Designing a minibinder against a Methanomicrobiales protein adenylyltransferase

The target, which may be one domain of the full protein: MTESQSIKEDVLAKLKVHLPELRERFGIETIGIFGSVSRGEDRPESDVDVLYTFRPGESTLANLVSLGAYLEELFGRKVDLIAERSLSPYIRSEVIAEVVMI

The starting binder, 85 residues long: PPKLSPEEALKRLEEIAASIVERGKATKEDKEEAERIYNKYEESGPDDDLNADKKIQAAYIAIGRAPEFSDPEEFLEYFEERIGR

A model of the two together, with the target as the first chain:
């Protein structure tokens, strides 16, 4: 695997540019990536693993659906959305070690 | 409160999807029930199984997208693909 084949930097750049819209339209408090893309180990078929939190009162299925559709269009890839609070302490420590927050 | 296992959470979400297919449309009640199941799963405490978390999240989101499908069989195919069946 080489850095030139990974979409990591493209995904991070897009997230940074679009963060104000993510916050305004979908109620996102924090957002970042983890998994193979965050490590630069992604393959062309890899999903983008996204870790997120919503502001209080914004954690709705409608916002989550809209966020997912937006990100899949933005990245041109399937997106796995994972709520930060759904992670066990063990899994959380491993995810946090590799997560790149925007 | 009793923990909602990943297997039970997924089964209940699959039942909602099956009901949507049988009825031929998604309803507000489907969305509300899916939200109850998902919230209970999250409140029950996380598992050490990230893949199960991903499937539950995918099933939940897929139910939310059901109205985008005019053909129930297309929705079913989409749903099953997202949960890896």
């Amino acid at each position: 695997m080489t850095e030139s084949q990974s979409i990591k930097e493209d995904v991070l750049a897009k997230l940074k540019v679009h963060l104000p819209e993510l916050r305004e339209r979908f109620g996102i408090e924090t957002i970042g990536i983890f998994g193979s893309v965050s490590r630069g180990e992604d393959r062309p078929e890899s999903d983008v693993d996204v870790l997120y939190t919503f502001r209080p009162g914004e954690s709705t299925l409608a916002n989550l659906v809209s966020l997912g559709a937006y990100l899949e269009e933005l990245f041109g890839r399937k997106v796995d959305l994972i709520a930060e609070r759904s992670l066990s302490p063990y899994i959380r420590s491993e995810v946090i070690a590799e997560v790149v927050m925007i | 409160p009793p923990k909602l296992s990943p297997e039970e959470a997924l089964k209940r979400l699959e039942e909602i999807a099956a009901s949507i297919v049988e009825r031929g449309k998604a309803t507000k009640e489907d969305k509300e029930e899916a939200e109850r199941i998902y919230n209970k799963y999250e409140e029950s405490g996380p598992d050490d199984d990230l893949n199960a978390d991903k499937k539950i999240q995918a099933a939940y989101i897929a139910i939310g997208r059901a109205p985008e499908f005019s053909d129930p069989e297309e929705f079913l195919e989409y749903f099953e693909e997202r949960i890896g069946r």

The site combines the target's hydrophobic L61, L64, V65, L81 and I82, its charged D49, E72, K78, D80 and R85, and a loop around its S88. The binder meets it with helices 2, 3 and 4 and the loop between helices 2 and 3. All structures and binding outcomes here are predictions from modeled interfaces, not measurements.

Each step alters the working design, the best one so far. Changes always name binder residues.

Step 1. What happens with L50F in helix 3 and R82H in helix 4?

Prediction: The pair binds far worse and is dropped. L50 lay against target I91, while R82 formed a salt bridge with target E72 and a hydrogen bond to the V79 backbone. The variant has no reliable pose, and either change could be responsible.

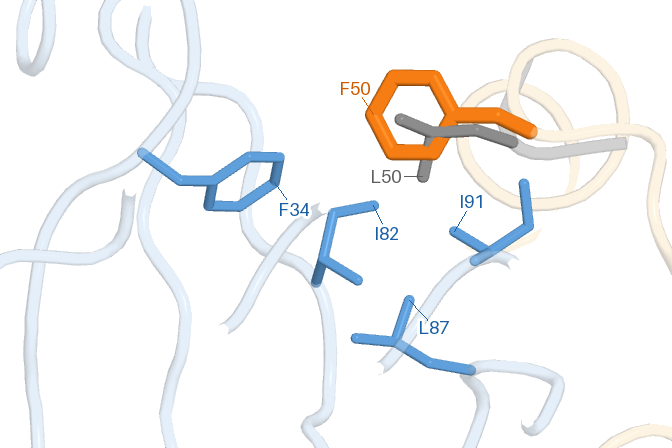
L50F overlaid on the earlier pose near target F34, I82, L87 and I91, with the old side chain gray, the new orange and the target blue. These views use one predicted model apiece and draw its polar contacts as dashes; only those that persist from model to model count as bonds in the text.

Step 2. How does P46G fare, in the loop after helix 2?

Prediction: It binds better and joins the working design. Proline rested on target L87 and S88. Glycine instead makes a backbone hydrogen bond with target S86, and binder G45 gains one with S88. Removing the rigid ring probably lets the loop align with the target's backbone.

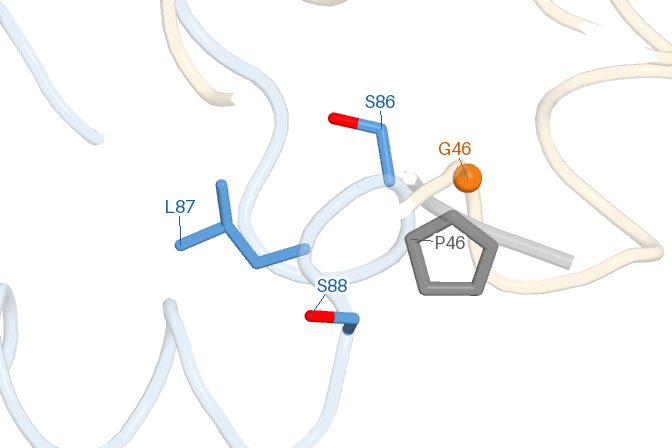
P46G beside target S86, L87 and S88.

Step 3. What about Y38R in helix 2 with R65Y in helix 3?

Prediction: Binding is far worse, so neither stays. Y38 grazed target Y52, A83 and S86, and R65 leaned on target V65. With no dependable pose, the effects cannot be separated.

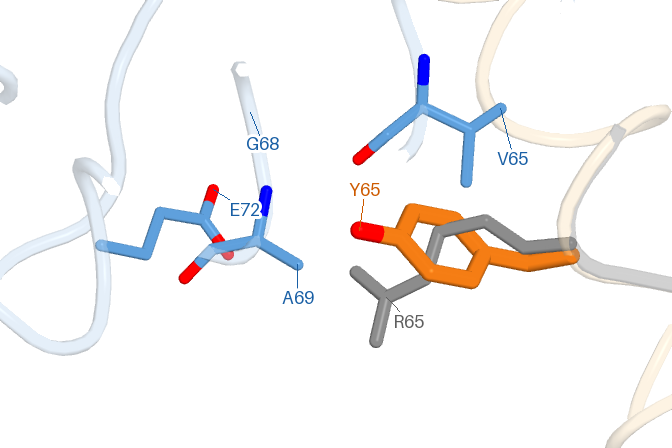
R65Y overlaid on the earlier pose near target V65, G68, A69 and E72.

Step 4. What does R82Y do in helix 4?

Prediction: This variant binds worse and is set aside. Tyrosine only brushes target E72 and V79, where arginine made its salt bridge and backbone hydrogen bond. Binder E81 also loses a salt bridge to target K78. The spot seems to favor a long, positive hydrogen-bond donor.

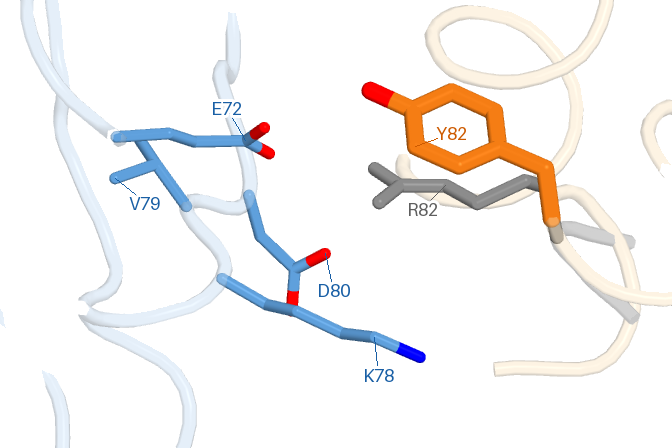
R82Y with target E72, K78, V79 and D80.

Step 5. How does the loop respond to D47S?

Prediction: The design binds better, and serine is kept. Both residues hydrogen-bond to target S88 through their backbone, while binder G45 and Q57 lose hydrogen bonds to the target. These contacts do not explain the gain.

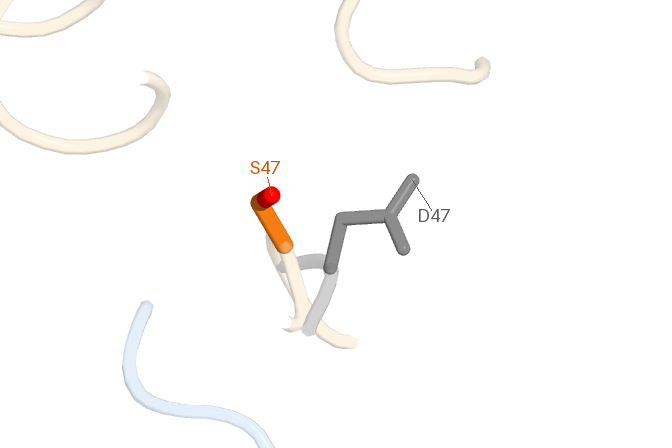
D47S, with no target residue close enough to draw.

Step 6. What follows from E42Y in helix 2?

Prediction: It binds far worse and is discarded. Tyrosine keeps glutamate's contact with target S86 but loses the salt bridge to R85. Binder E35 also lets go of target L61, suggesting that the bulky ring shifts the helix.

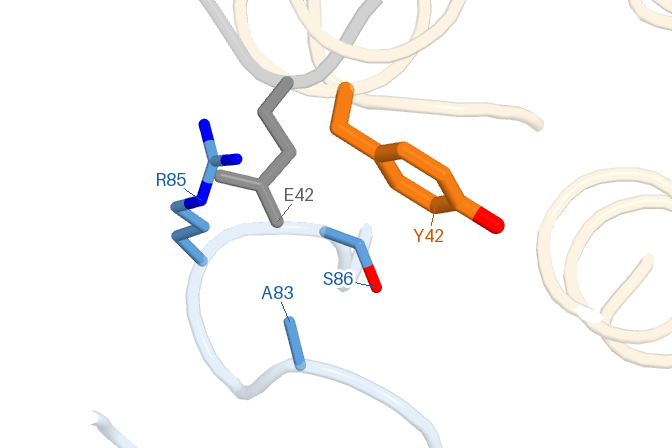
E42Y near target A83, R85 and S86.

Step 7. What is the effect of E68P in helix 3?

Prediction: Binding is worse, and glutamate stays. It only skimmed target V65, and proline makes no lasting contact. Binder Q57 loses its hydrogen bond to target Y52, and E35 its packing on L61, though D53 gains a bond to S86. Proline may distort the helix, since it lacks a backbone hydrogen-bond donor.

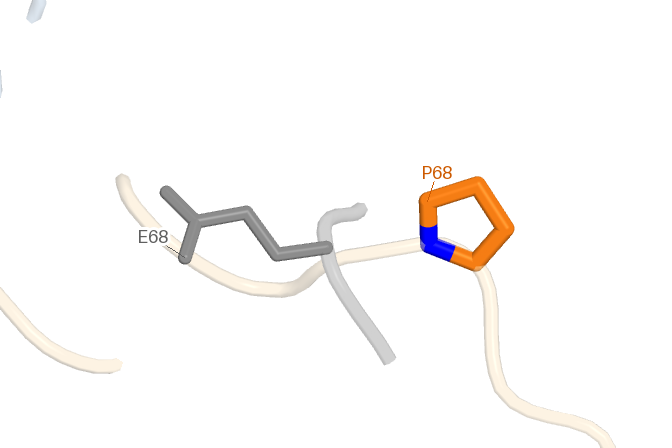
E68P with the old binder overlaid on the new pose and no target residue close enough to draw.

Step 8. Where does D53A, in helix 3, lead?

Prediction: It binds better and is carried forward. Like aspartate, alanine sits lightly against target I82, S86 and L87. Binder Y41 now packs on target S86 and bonds to its backbone, and Q57 regains a bond to the A83 backbone, although E42 loses its contacts with R85 and S86. A small, helix-friendly residue plausibly suits these partly hydrophobic surroundings better than a charge.

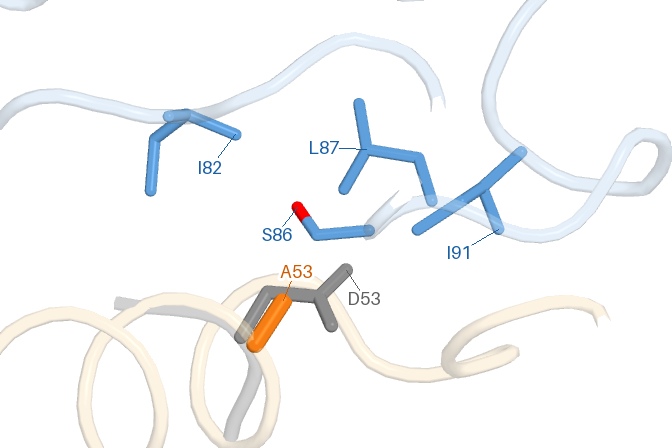
D53A with target I82, S86, L87 and I91.

Step 9. What comes of P1S at the N-terminus with Q57E in helix 3?

Prediction: Together they bind better, and both enter the working design. Neither residue at position 1 holds a target contact. E57 keeps glutamine's hydrogen bond to target Y52 and its packing on L81, and adds packing on Y52 and I82. The bond to the A83 backbone goes, as does binder Y41's bond to S86. Position 57 is the likelier contributor, but neither change is tested alone.

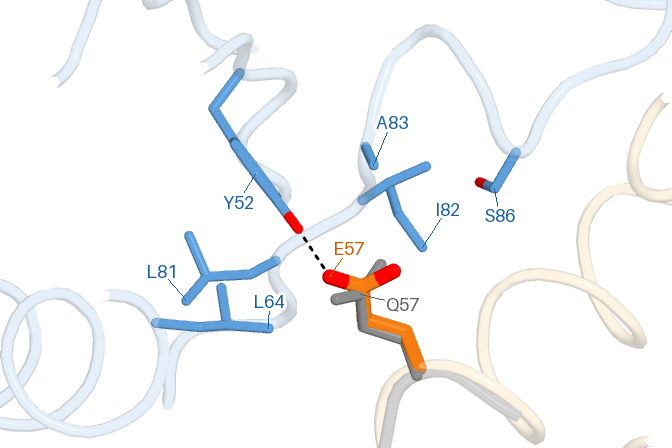
Q57E among target Y52, L64, L81, I82, A83 and S86.

Step 10. How does G46Y perform in the loop?

Prediction: Far worse binding leaves glycine in place. It now only grazes target R85 and S86, yet the tyrosine variant finds no convincing pose. Since glycine also beats proline, the loop may need its flexibility or small size.

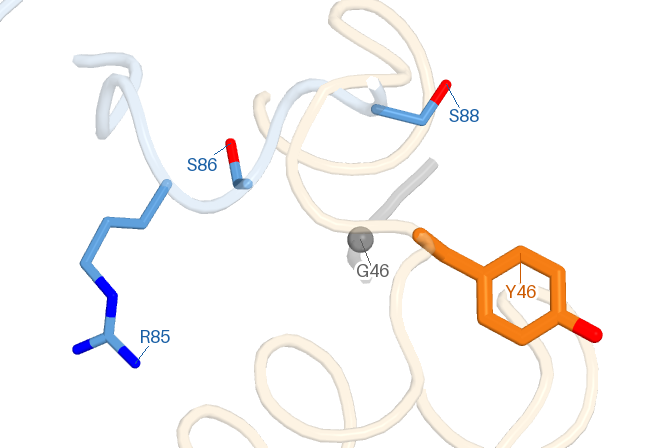
G46Y overlaid on the earlier pose near target R85, S86 and S88.

Step 11. What does Y38K bring to helix 2?

Prediction: It binds far worse and is rejected. Tyrosine's light contacts with target Y52, A83 and S86 give way to an uncertain pose. The ring may support the interface or the binder's fold in a way lysine cannot. Arginine might share that problem, though step 3 does not isolate it.

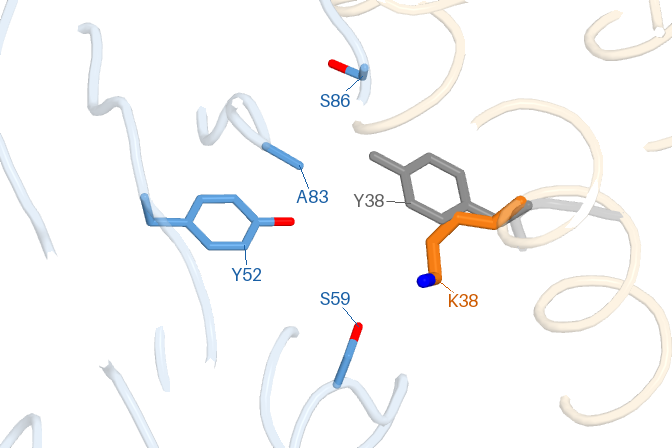
Y38K overlaid on the earlier pose near target Y52, S59, A83 and S86.

Step 12. And K31H, earlier in helix 2?

Prediction: Binding is about the same, so lysine remains. Both side chains rest on target L61, which suggests that this contact does not need lysine's charge.

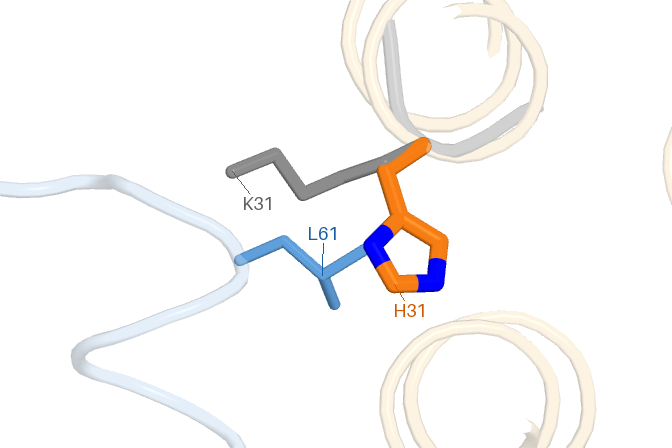
K31H beside target L61.

Step 13. What happens one helical turn along, with E35Y?

Prediction: The variant binds far worse and is not kept. Glutamate packed on target L61 and hydrogen-bonded to its backbone, whereas tyrosine yields no trustworthy pose. A carboxylate is well suited to an exposed backbone amide, and the larger ring probably cannot take its place.

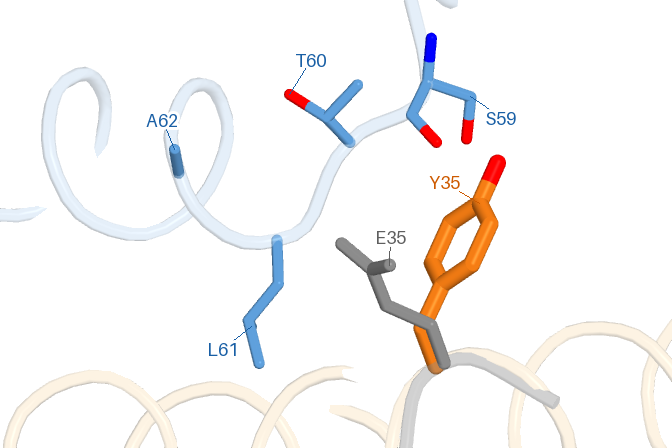
E35Y overlaid on the earlier pose near target S59, T60, L61 and A62.

Step 14. How do D48F in the loop and G64Y in helix 3 fare together?

Prediction: They bind far worse, and both are dropped. F48 touches target S88 but loses aspartate's hydrogen bond to it and the packing on Y90. Y64 presses on target L61, A62 and V65, where glycine only approached L61 and V65. Binder K54 gains a salt bridge to target D80, but K31, E57 and I61 lose packing. The lost bond, crowding or both could be responsible.

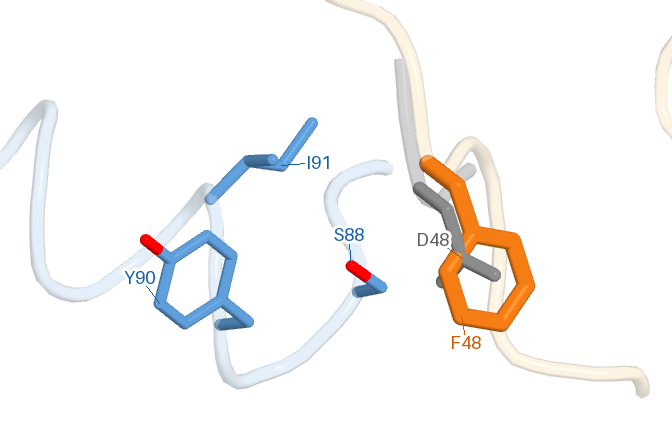
D48F with target S88, Y90 and I91.

Step 15. What is the result of N39D in helix 2?

Prediction: Binding is essentially unchanged, and asparagine stays. Neither side chain steadily touches the target. Binder Y41 recovers its hydrogen bond to the target S86 backbone, without evident benefit.

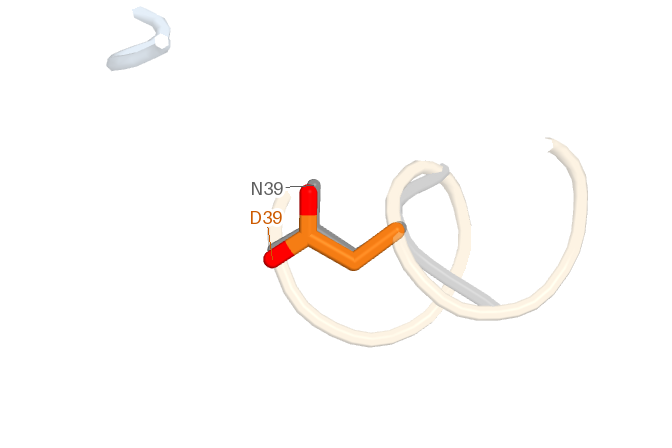
N39D, with no target residue close enough to draw.

Step 16. What does E42L do in helix 2?

Prediction: It binds about as well and is not adopted. Glutamate, which again has its salt bridge to target R85 in the working design, gives way to leucine packing on R85 and S86. Binder K54 gains a salt bridge to target D80. The R85 bridge thus looks replaceable, so tyrosine's result in step 6 more likely reflects size or shape.

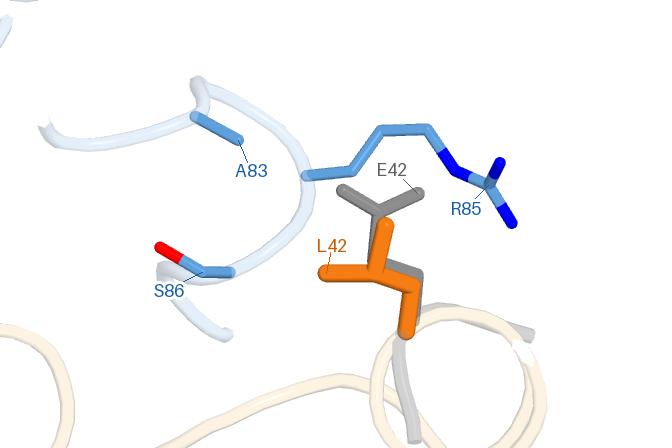
E42L near target A83, R85 and S86.

Step 17. How does I61M fare in helix 3?

Prediction: It binds far worse, and isoleucine is retained. I61 nestled against target L64 and L81, while the methionine variant has no settled pose. Both are hydrophobic, so the compact, branched shape probably matters.

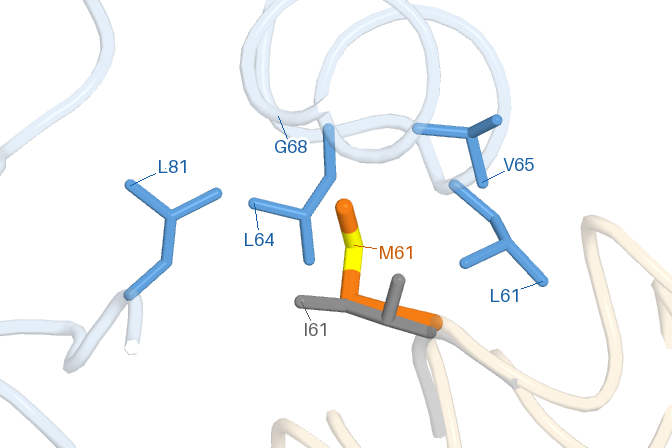
I61M overlaid on the earlier pose near target L61, L64, V65, G68 and L81.

The best design comes from step 9. It carries P1S, P46G, D47S, D53A and Q57E, and is predicted to bind far better than the start, with a confidently modeled interface.

Its sequence: SPKLSPEEALKRLEEIAASIVERGKATKEDKEEAERIYNKYEESGGSDDLNAAKKIEAAYIAIGRAPEFSDPEEFLEYFEERIGR

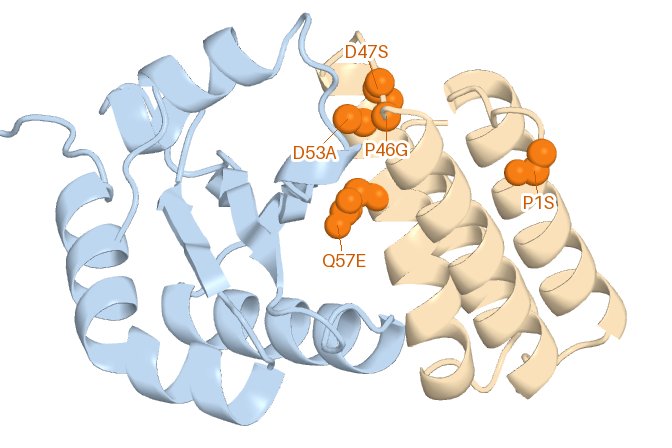
The final complex, with the target pale blue, the binder pale orange and the changed side chains as orange spheres.

For this target, the predictions favor a close-fitting hydrophobic center with polar anchors around it. Binder I61 and Y60 (the latter never varied) cover target L61, L64 and L81. Among the anchors, acidic E35 meets the target L61 backbone, E57 bonds to target Y52, and long, positive R82 reaches target E72 and V79. Binder K54, also never varied, pairs with target D49.

Near target S86 and S88, the predictions favor small binder residues: glycine at 46, serine at 47 and alanine at 53, with D48 bonding to S88. They also favor keeping tyrosine at 38, while position 31 tolerates histidine and 42 tolerates leucine. They argue against tyrosine at 35, 42, 46 or 82, lysine at 38, methionine at 61 and proline at 68.